Q: The target is a DNA-binding MarR family transcriptional regulator from Alphaproteobacteria.

Target sequence: MDPILSPHPVPRPERPADPTASLVRSMRRIAQAIDVRSREIARLSGLTLPQLIVLQSVRSLGEVTTQAISRDAAMSAPTVVGVLDKLEAKGLVVRYRSTRDRRVVHVRTTEAGQAALADSPDLLGEGFIAAFGQLPVERRRDLAEALDVLAGFMVGAAPQG

Starting minibinder: SEDERLALELAQLDRQIANMGKPGYSPVLIHFEVGRLSERVKGNPAAEKEWDRLFKIFKDAYL

The predicted pose of the binder on its target:
């Protein structure tokens, strides 16, 4: 078998890169981008990324339990409780017991929490959202599904934390 | 043993949290590891205690 003995002119291959190496590199780039965005969000809003995510989840779901937030935000229950402690200390949410089942704690945003969200930047940033929105709908769907598959490989049955 | 592997993973997490935010120590990825190990430590009191200690440091620094 001839290895790389190429008499060919400068190759212009459409060959795929090593897909595993490419995936790992892309995931590192995404994680770095999220970390950069987290610092920007903190500078602009005074909220950490987990705080912004949980606060958005509480507003979006309405009057909700910590279990619902844990599922919606893809965070472990201890993480959600820790973030809610910080948000409540800032006056952005309130917690109270359900009148139907006093074992259940509900969470809702305060007026200050709603104002903080209105002034907060988007999680992904406007540039990302605009670029993603320019893609054909089927392409957007394919990317979202591919990321869901990969996330499932990485987390198994445990909540993402 | 499984207990020894878990202890090594917690020692690795400790180093990651200590270096969080430096190049190669992504807070997002460390957060993921905190969550993943939270289930693995159940039923092992020594590991649960260590995870609780690390989680408090992580919470105070990142959450």
């Amino acid at each position: 078998m001839d290895p790389i003995l190429s008499p060919h002119p400068v190759p212009r291959p459409e060959r795929p890169a090593d897909p595993t190496a490419s995936l790992v590199r892309s995931m590192r780039r995404i994680a770095q981008a999220i970390d950069v965005r987290s610092r920007e969000i903190a500078r602009l809003s005074g909220l950490t990324l987990p705080q912004l995510i949980v606060l958005q989840s509480v507003r979006s779901l309405g009057e909700v339990t910590t279990q619902a937030i844990s599922r919606d935000a893809a965070m472990s229950a201890p993480t959600v409780v820790g973030v809610l402690d910080k948000l409540e200390a800032k006056g952005l949410v309130v917690r109270y017991r359900s009148t139907r089942d006093r074992r259940v704690v509900h969470v809702r945003t305060t007026e200050a929490g709603q104002a903080a969200l209105a002034d907060s930047p988007d999680l992904l940033g406007e540039g990302f959202i605009a670029a993603f929105g320019q893609l054909p709908v089927e392409r957007r769907r394919d990317l979202a599904e591919a990321l869901d598959v990969l996330a499932g490989f990485m987390v198994g049955a445990a909540p993402q934390g | 043993s499984e207990d020894e592997r878990l202890a090594l993973e917690l020692a690795q997490l400790d180093r990651q949290i200590a270096n969080m935010g430096k190049p190669g120590y992504s807070p997002v990825l460390i957060h993921f590891e905190v969550g993943r190990l939270s289930e693995r430590v159940k039923g092992n009191p020594a590991a649960e205690k260590e995870w609780d200690r690390l989680f408090k440091i992580f919470k105070d620094a990142y959450l």

A: All structures and binding outcomes here are computed predictions, with no measurements behind them.

Q: What does changing the binder's tyrosine 62 to phenylalanine do?

A: The modelled interaction gets weaker, so the starting design remains the current lead. Either ring rests against the target's Pro50 from the binder's third helix, and the contacts do not explain why losing the hydroxyl matters.

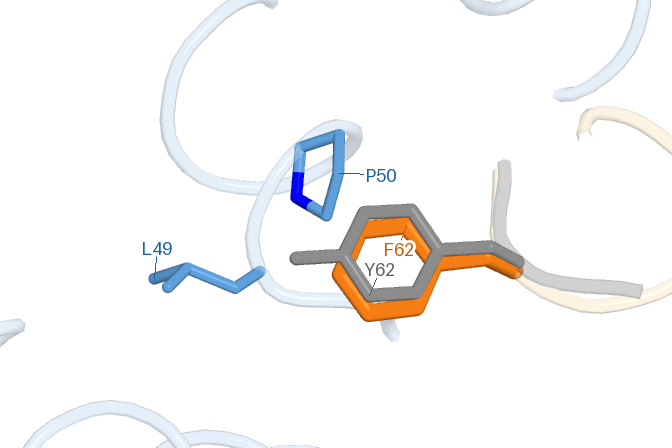
Tyrosine 62 to phenylalanine, with the old side chain gray, the new one orange and target Leu49 and Pro50 blue. Throughout, dashed lines are the polar contacts of just the one model drawn; some don't hold up in repeat predictions, and the text doesn't count them.

Q: What about phenylalanine 32 to arginine?

A: That is predicted to impair binding and is dropped. Phe32, in the second helix, lies against target Met154 and Val155, while the arginine variant has no reliable placement. A charged group probably suits those nonpolar neighbours poorly.

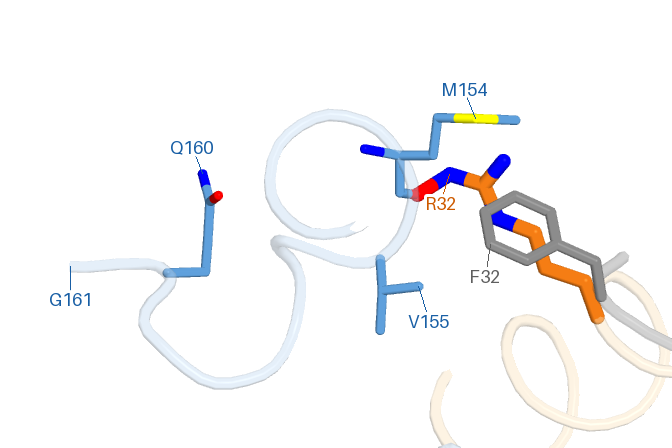
Phenylalanine 32 to arginine, near target Met154 and Val155.

Q: And proline 27 to arginine with leucine 63 to methionine?

A: The pair is computed to be highly unfavorable. In the current lead, Pro27 only grazes target Asp35. The terminal Leu63 nestles against target Pro50, Thr79 and Val83, while its backbone hydrogen-bonds to Thr48 and Gln51. Disturbing that anchor may be the cost, but the variant's pose is uncertain and neither substitution is isolated.

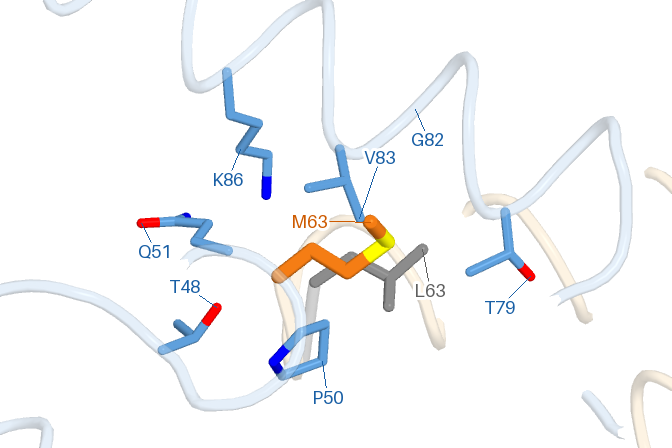
Leucine 63 to methionine, overlaid on the earlier pose beside target Pro50, Thr79 and Val83.

Q: How does phenylalanine 32 to leucine fare alongside phenylalanine 55 to serine?

A: This step is predicted to destabilize the complex greatly, leaving no dependable pose. It removes two aromatic rings: Phe32 against target Met154 and Val155, and the third helix's Phe55 against target Pro78 and Thr79. Lost nonpolar surface is a likely cause, though each substitution's share is unknown.

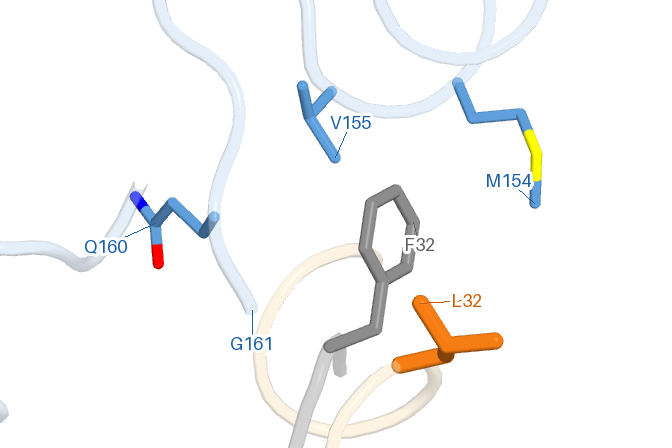
Phenylalanine 32 to leucine, with target Met154 and Val155.

Q: What happens with valine 28 to phenylalanine?

A: The modelled interaction gets stronger, and this becomes the current lead. Val28, in the second helix, touches target Ile34 and Asp35. Phe28 lies against Ala31 and Ile34 and keeps the backbone hydrogen bond to target Asp35. A larger hydrophobic side chain seems to cover this helical patch better, even though binder Phe32 loses contact with target Met154.

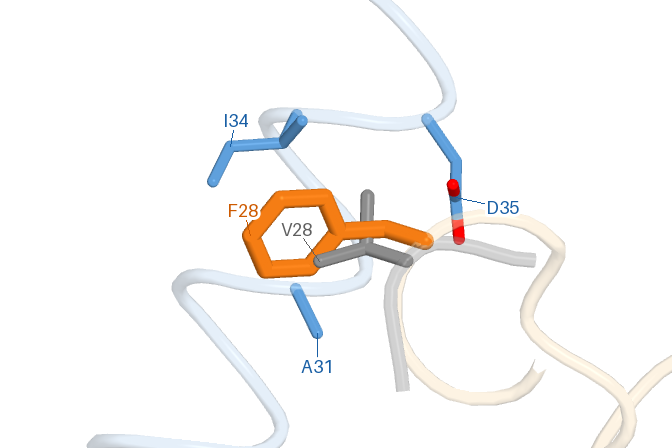
Valine 28 to phenylalanine, beside target Ala31, Ile34 and Asp35.

Q: What about proline 27 to arginine with glycine 35 to histidine?

A: Together they are predicted to impair binding severely, and neither is kept. In the current lead, Pro27 rests on target Asp35 and Gly35 just reaches target Ser76. The variant cannot be placed with confidence. Arg27 has now appeared in two poor pairs, but never alone, so crowding by histidine is also possible.

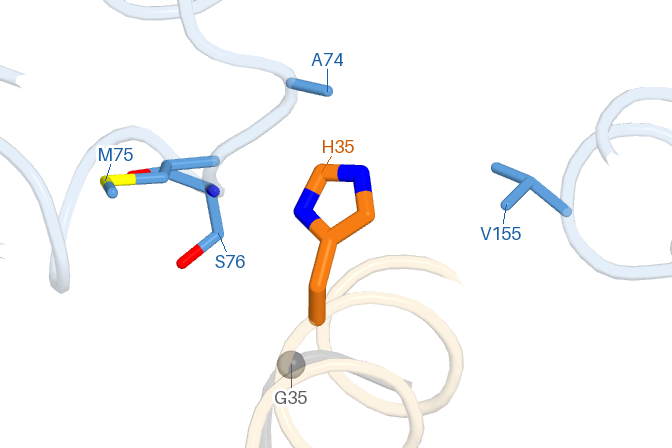
Glycine 35 to histidine, near target Ala74, Met75 and Ser76.

Q: And leucine 63 to glutamate?

A: The modelled interaction gets much weaker, with no trustworthy pose. Leu63 sits among target Pro50, Thr79, Gly82 and Val83. A carboxylate in that largely nonpolar site would probably shed water with little in return. Leucine stays.

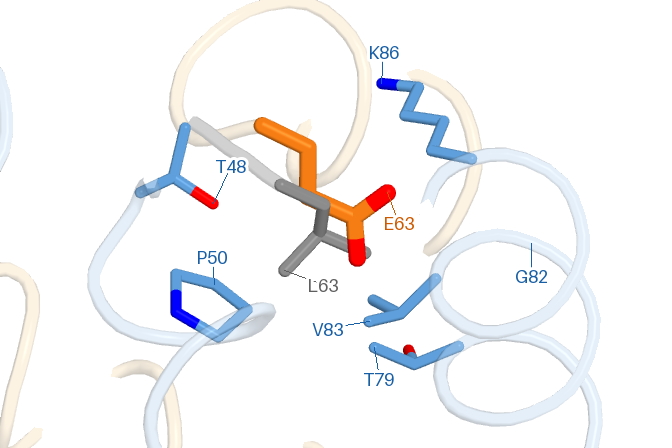
Leucine 63 to glutamate, among target Pro50, Thr79, Gly82 and Val83.

Q: What does glycine 35 to aspartate do?

A: It is predicted to stabilize the complex greatly and joins the current lead. Where glycine hardly reaches target Ser76, the binder's new Asp35 fits against it, hydrogen-bonding to its backbone and side chain and to target Thr79. A short carboxylate appears well matched to these donors, enough to outweigh a lost salt bridge between binder Lys59 and target Asp85.

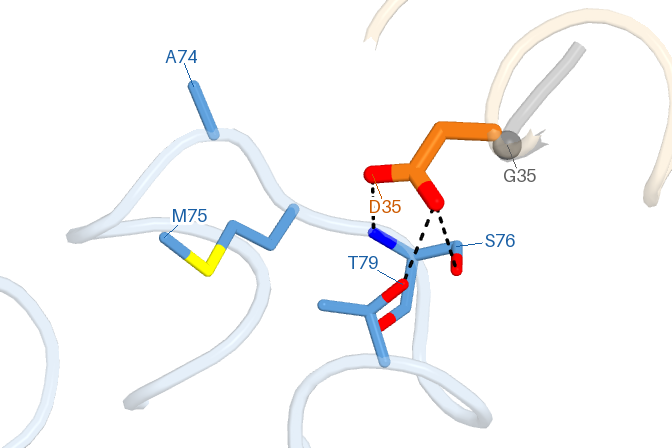
Glycine 35 to aspartate, with target Met75, Ser76 and Thr79.

Q: How about phenylalanine 28 to arginine?

A: That is computed to be strongly unfavorable, so Phe28 stays. Arginine reaches target Ile34 and Leu49, but the contact with Ala31 and the backbone hydrogen bond to target Asp35 disappear. This suggests that bulk helps here only when it is hydrophobic.

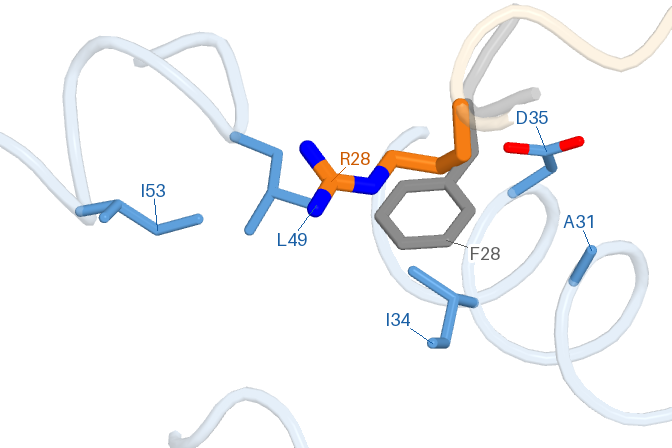
Phenylalanine 28 to arginine, near target Ala31, Ile34, Asp35 and Leu49.

Q: What comes of serine 38 to tyrosine plus lysine 59 to aspartate?

A: The pair is predicted to improve binding, and both carry forward. Ser38, in the second helix, only brushes target Ser76, whereas Tyr38 leans on Pro78. In the third helix, Asp59 keeps lysine's backbone hydrogen bond to target Lys86 and adds a salt bridge with it. The added packing, the complementary charge or both could be responsible.

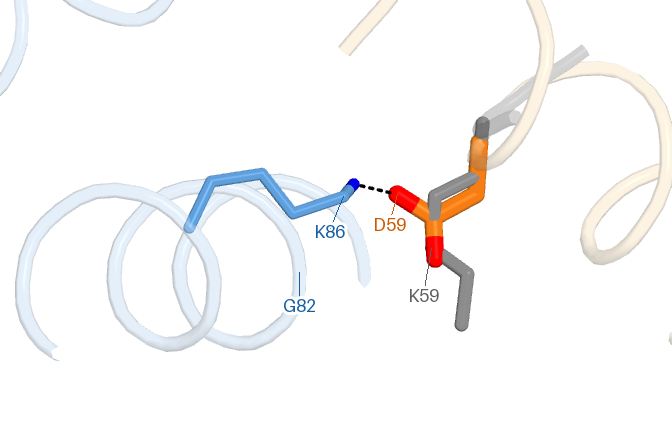
Lysine 59 to aspartate, beside target Gly82 and Lys86.

Q: And tyrosine 62 to glutamine with leucine 63 to histidine?

A: This step is predicted to destabilize the complex badly and is discarded. Gln62 gives up target Pro50 and merely skims Lys86. His63 loses leucine's packing against target Pro50, Thr79 and Val83, along with the backbone hydrogen bonds to Thr48 and Gln51. Elsewhere, binder Phe32 gains target Val155, while binder His31 loses target Met75. The two polar replacements seem to loosen the binder's hydrophobic tail.

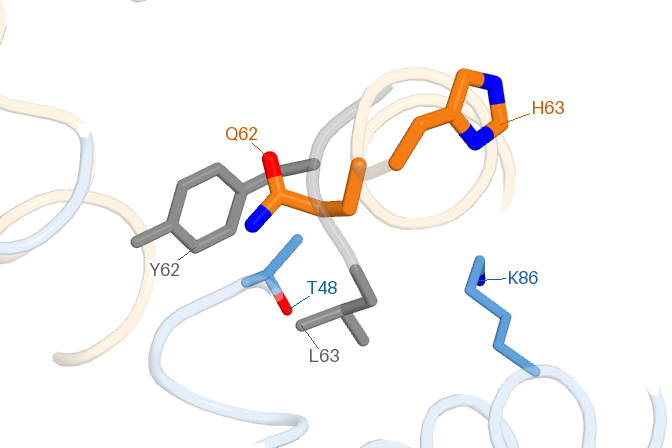
Tyrosine 62 to glutamine and leucine 63 to histidine near target Thr48 and Lys86, with the old binder overlaid on the new pose.

Q: What about arginine 5 to glutamate with aspartate 35 to glycine?

A: The modelled interaction gets weaker, and the current lead stands. Position 5, in the first helix, has no lasting target contact in either form. Glycine at 35 forfeits the hydrogen bonds to target Ser76 and Thr79 and the packing against Met75, which is the likelier cause.

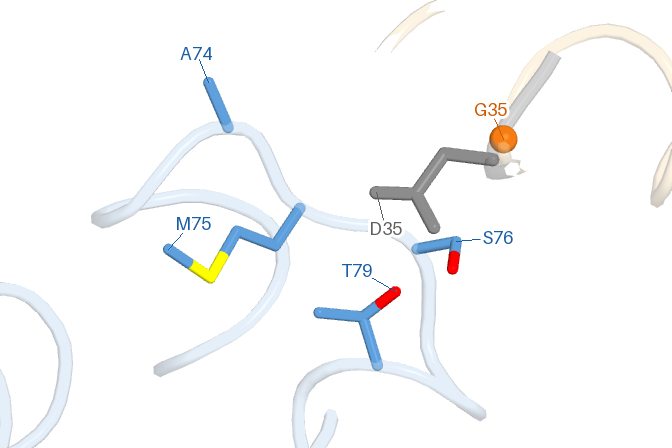
Aspartate 35 to glycine, with target Met75, Ser76 and Thr79.

Q: What does arginine 5 to glutamine do?

A: Predicted binding is essentially unchanged, so Arg5 remains. Neither residue engages the target consistently. That fits position 35 driving the previous loss, although glutamine does not test glutamate's negative charge.

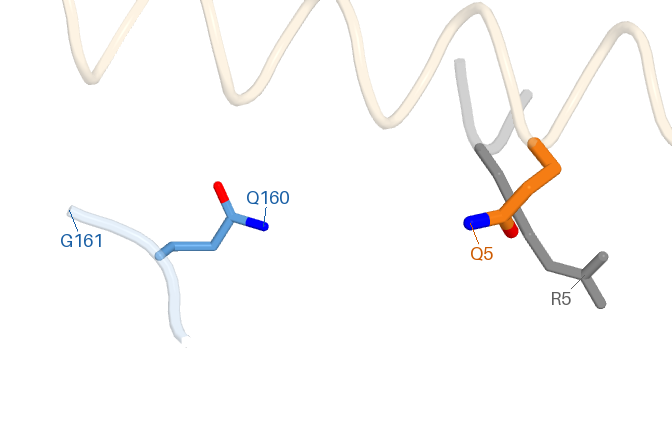
Arginine 5 to glutamine, with target Gln160 and Gly161.

Q: And tyrosine 38 to valine?

A: The substitution is computed to be neutral and is not adopted. Valine meets target Pro78 as tyrosine does, so this contact apparently needs no aromatic ring.

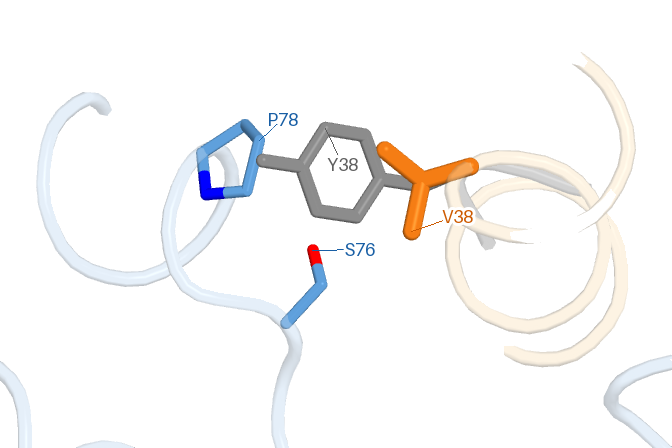
Tyrosine 38 to valine, near target Ser76 and Pro78.

Q: How does phenylalanine 28 to leucine fare with tyrosine 38 to phenylalanine?

A: The modelled interaction holds about level, leaving the current lead in place. Leu28 preserves the contacts with target Ala31 and Ile34 and the backbone hydrogen bond to target Asp35, while Phe38 still meets target Pro78. Both appear to offer comparable nonpolar surface.

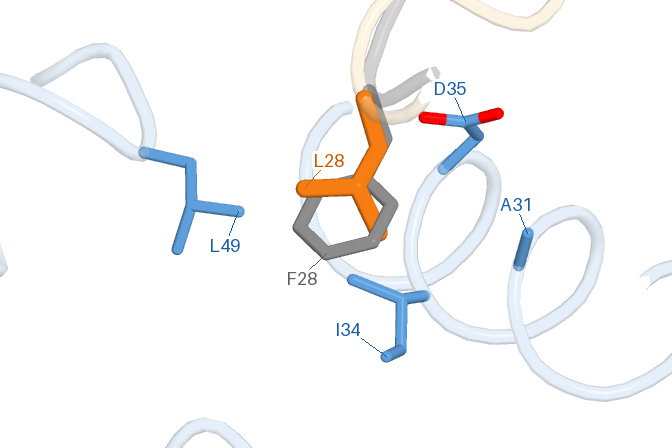
Phenylalanine 28 to leucine, beside target Ala31, Ile34 and Asp35.

Q: What about tyrosine 38 to phenylalanine alone?

A: It makes no appreciable difference to predicted binding, and Tyr38 stays. Contact with target Pro78 survives without the hydroxyl. This also suggests that leucine at 28 is tolerated in its own right in the previous step.

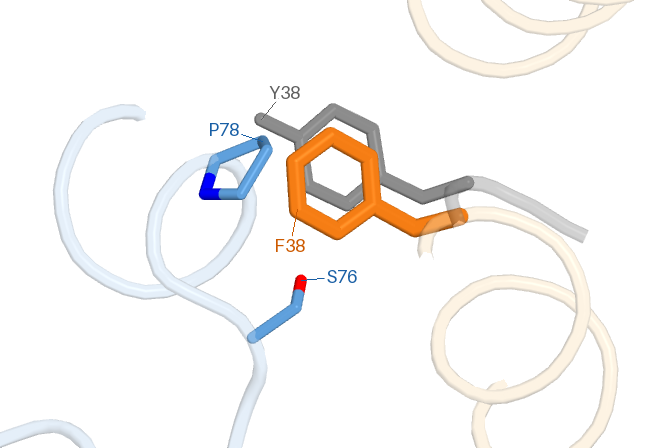
Tyrosine 38 to phenylalanine, with target Ser76 and Pro78.

Q: What happens with arginine 36 to methionine?

A: The complex is predicted to be about as stable, so the substitution is left out. Arg36, in the second helix, has no regular partner on the target, and methionine only grazes Met154, probably too lightly to matter.

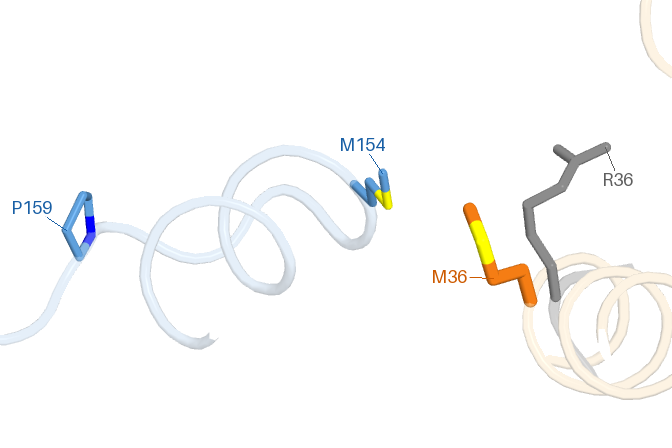
Arginine 36 to methionine, near target Met154 and Pro159.

Q: And leucine 29 to tryptophan?

A: The computed effect is neutral, and Leu29 is retained. Leucine touches target Ala31 from the second helix. Tryptophan instead reaches target Met27 and Met154, and binder Phe32 regains Met154. The new contacts may simply offset the lost one.

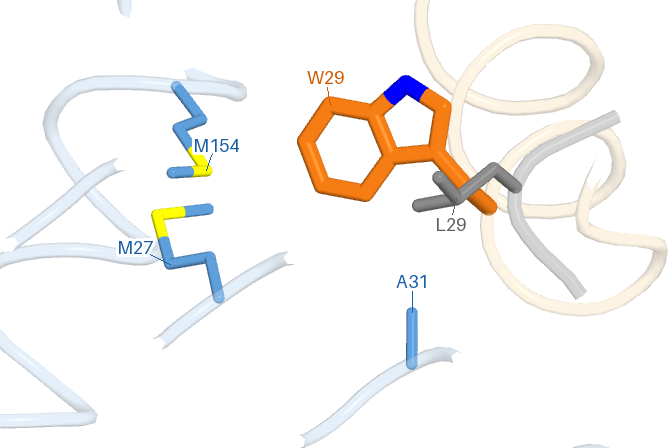
Leucine 29 to tryptophan, among target Met27, Ala31 and Met154.

Q: Which design is best overall?

A: The one carrying valine 28 to phenylalanine, glycine 35 to aspartate, serine 38 to tyrosine and lysine 59 to aspartate. Its modelled interaction is far stronger than the starting design's, and its interface is predicted with confidence.

Final sequence: SEDERLALELAQLDRQIANMGKPGYSPFLIHFEVDRLYERVKGNPAAEKEWDRLFKIFDDAYL

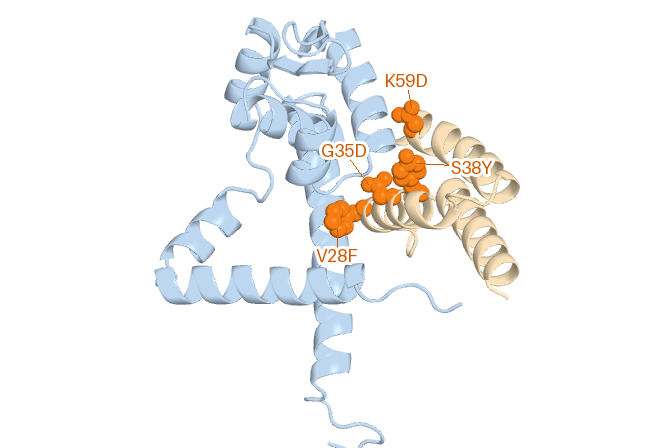
The whole final complex, with the target pale blue, the binder pale orange and side chains that differ from the start as orange spheres.

Q: What does this target want from a binder?

A: The predictions favor hydrophobic anchors around a polar centre. At binder position 28, they favor a sizeable nonpolar residue, phenylalanine or leucine, against target Ala31 and Ile34. At the tail, they favor Leu63 against target Pro50, Thr79 and Val83, with tyrosine preferred to phenylalanine at 62. Between these sites, aspartate at binder position 35 gives the clearest predicted gain, hydrogen-bonding to target Ser76 and Thr79.

Target Pro78 is covered by binder Trp51, Phe55 and position 38, where tyrosine, phenylalanine and valine serve alike. Binder Asp59 complements target Lys86, though its benefit is seen only together with Tyr38. Binder Ser26 and His31 add hydrogen bonds to target Asp35 and Thr79, respectively.

The predictions argue against arginine at 28 or 32, glutamate at 63, polar replacements at 62 and 63 together, and removing both rings at 32 and 55. Both pairs containing Arg27 also fare poorly, while glutamine at 5, tryptophan at 29 and methionine at 36 are tolerated without predicted gain.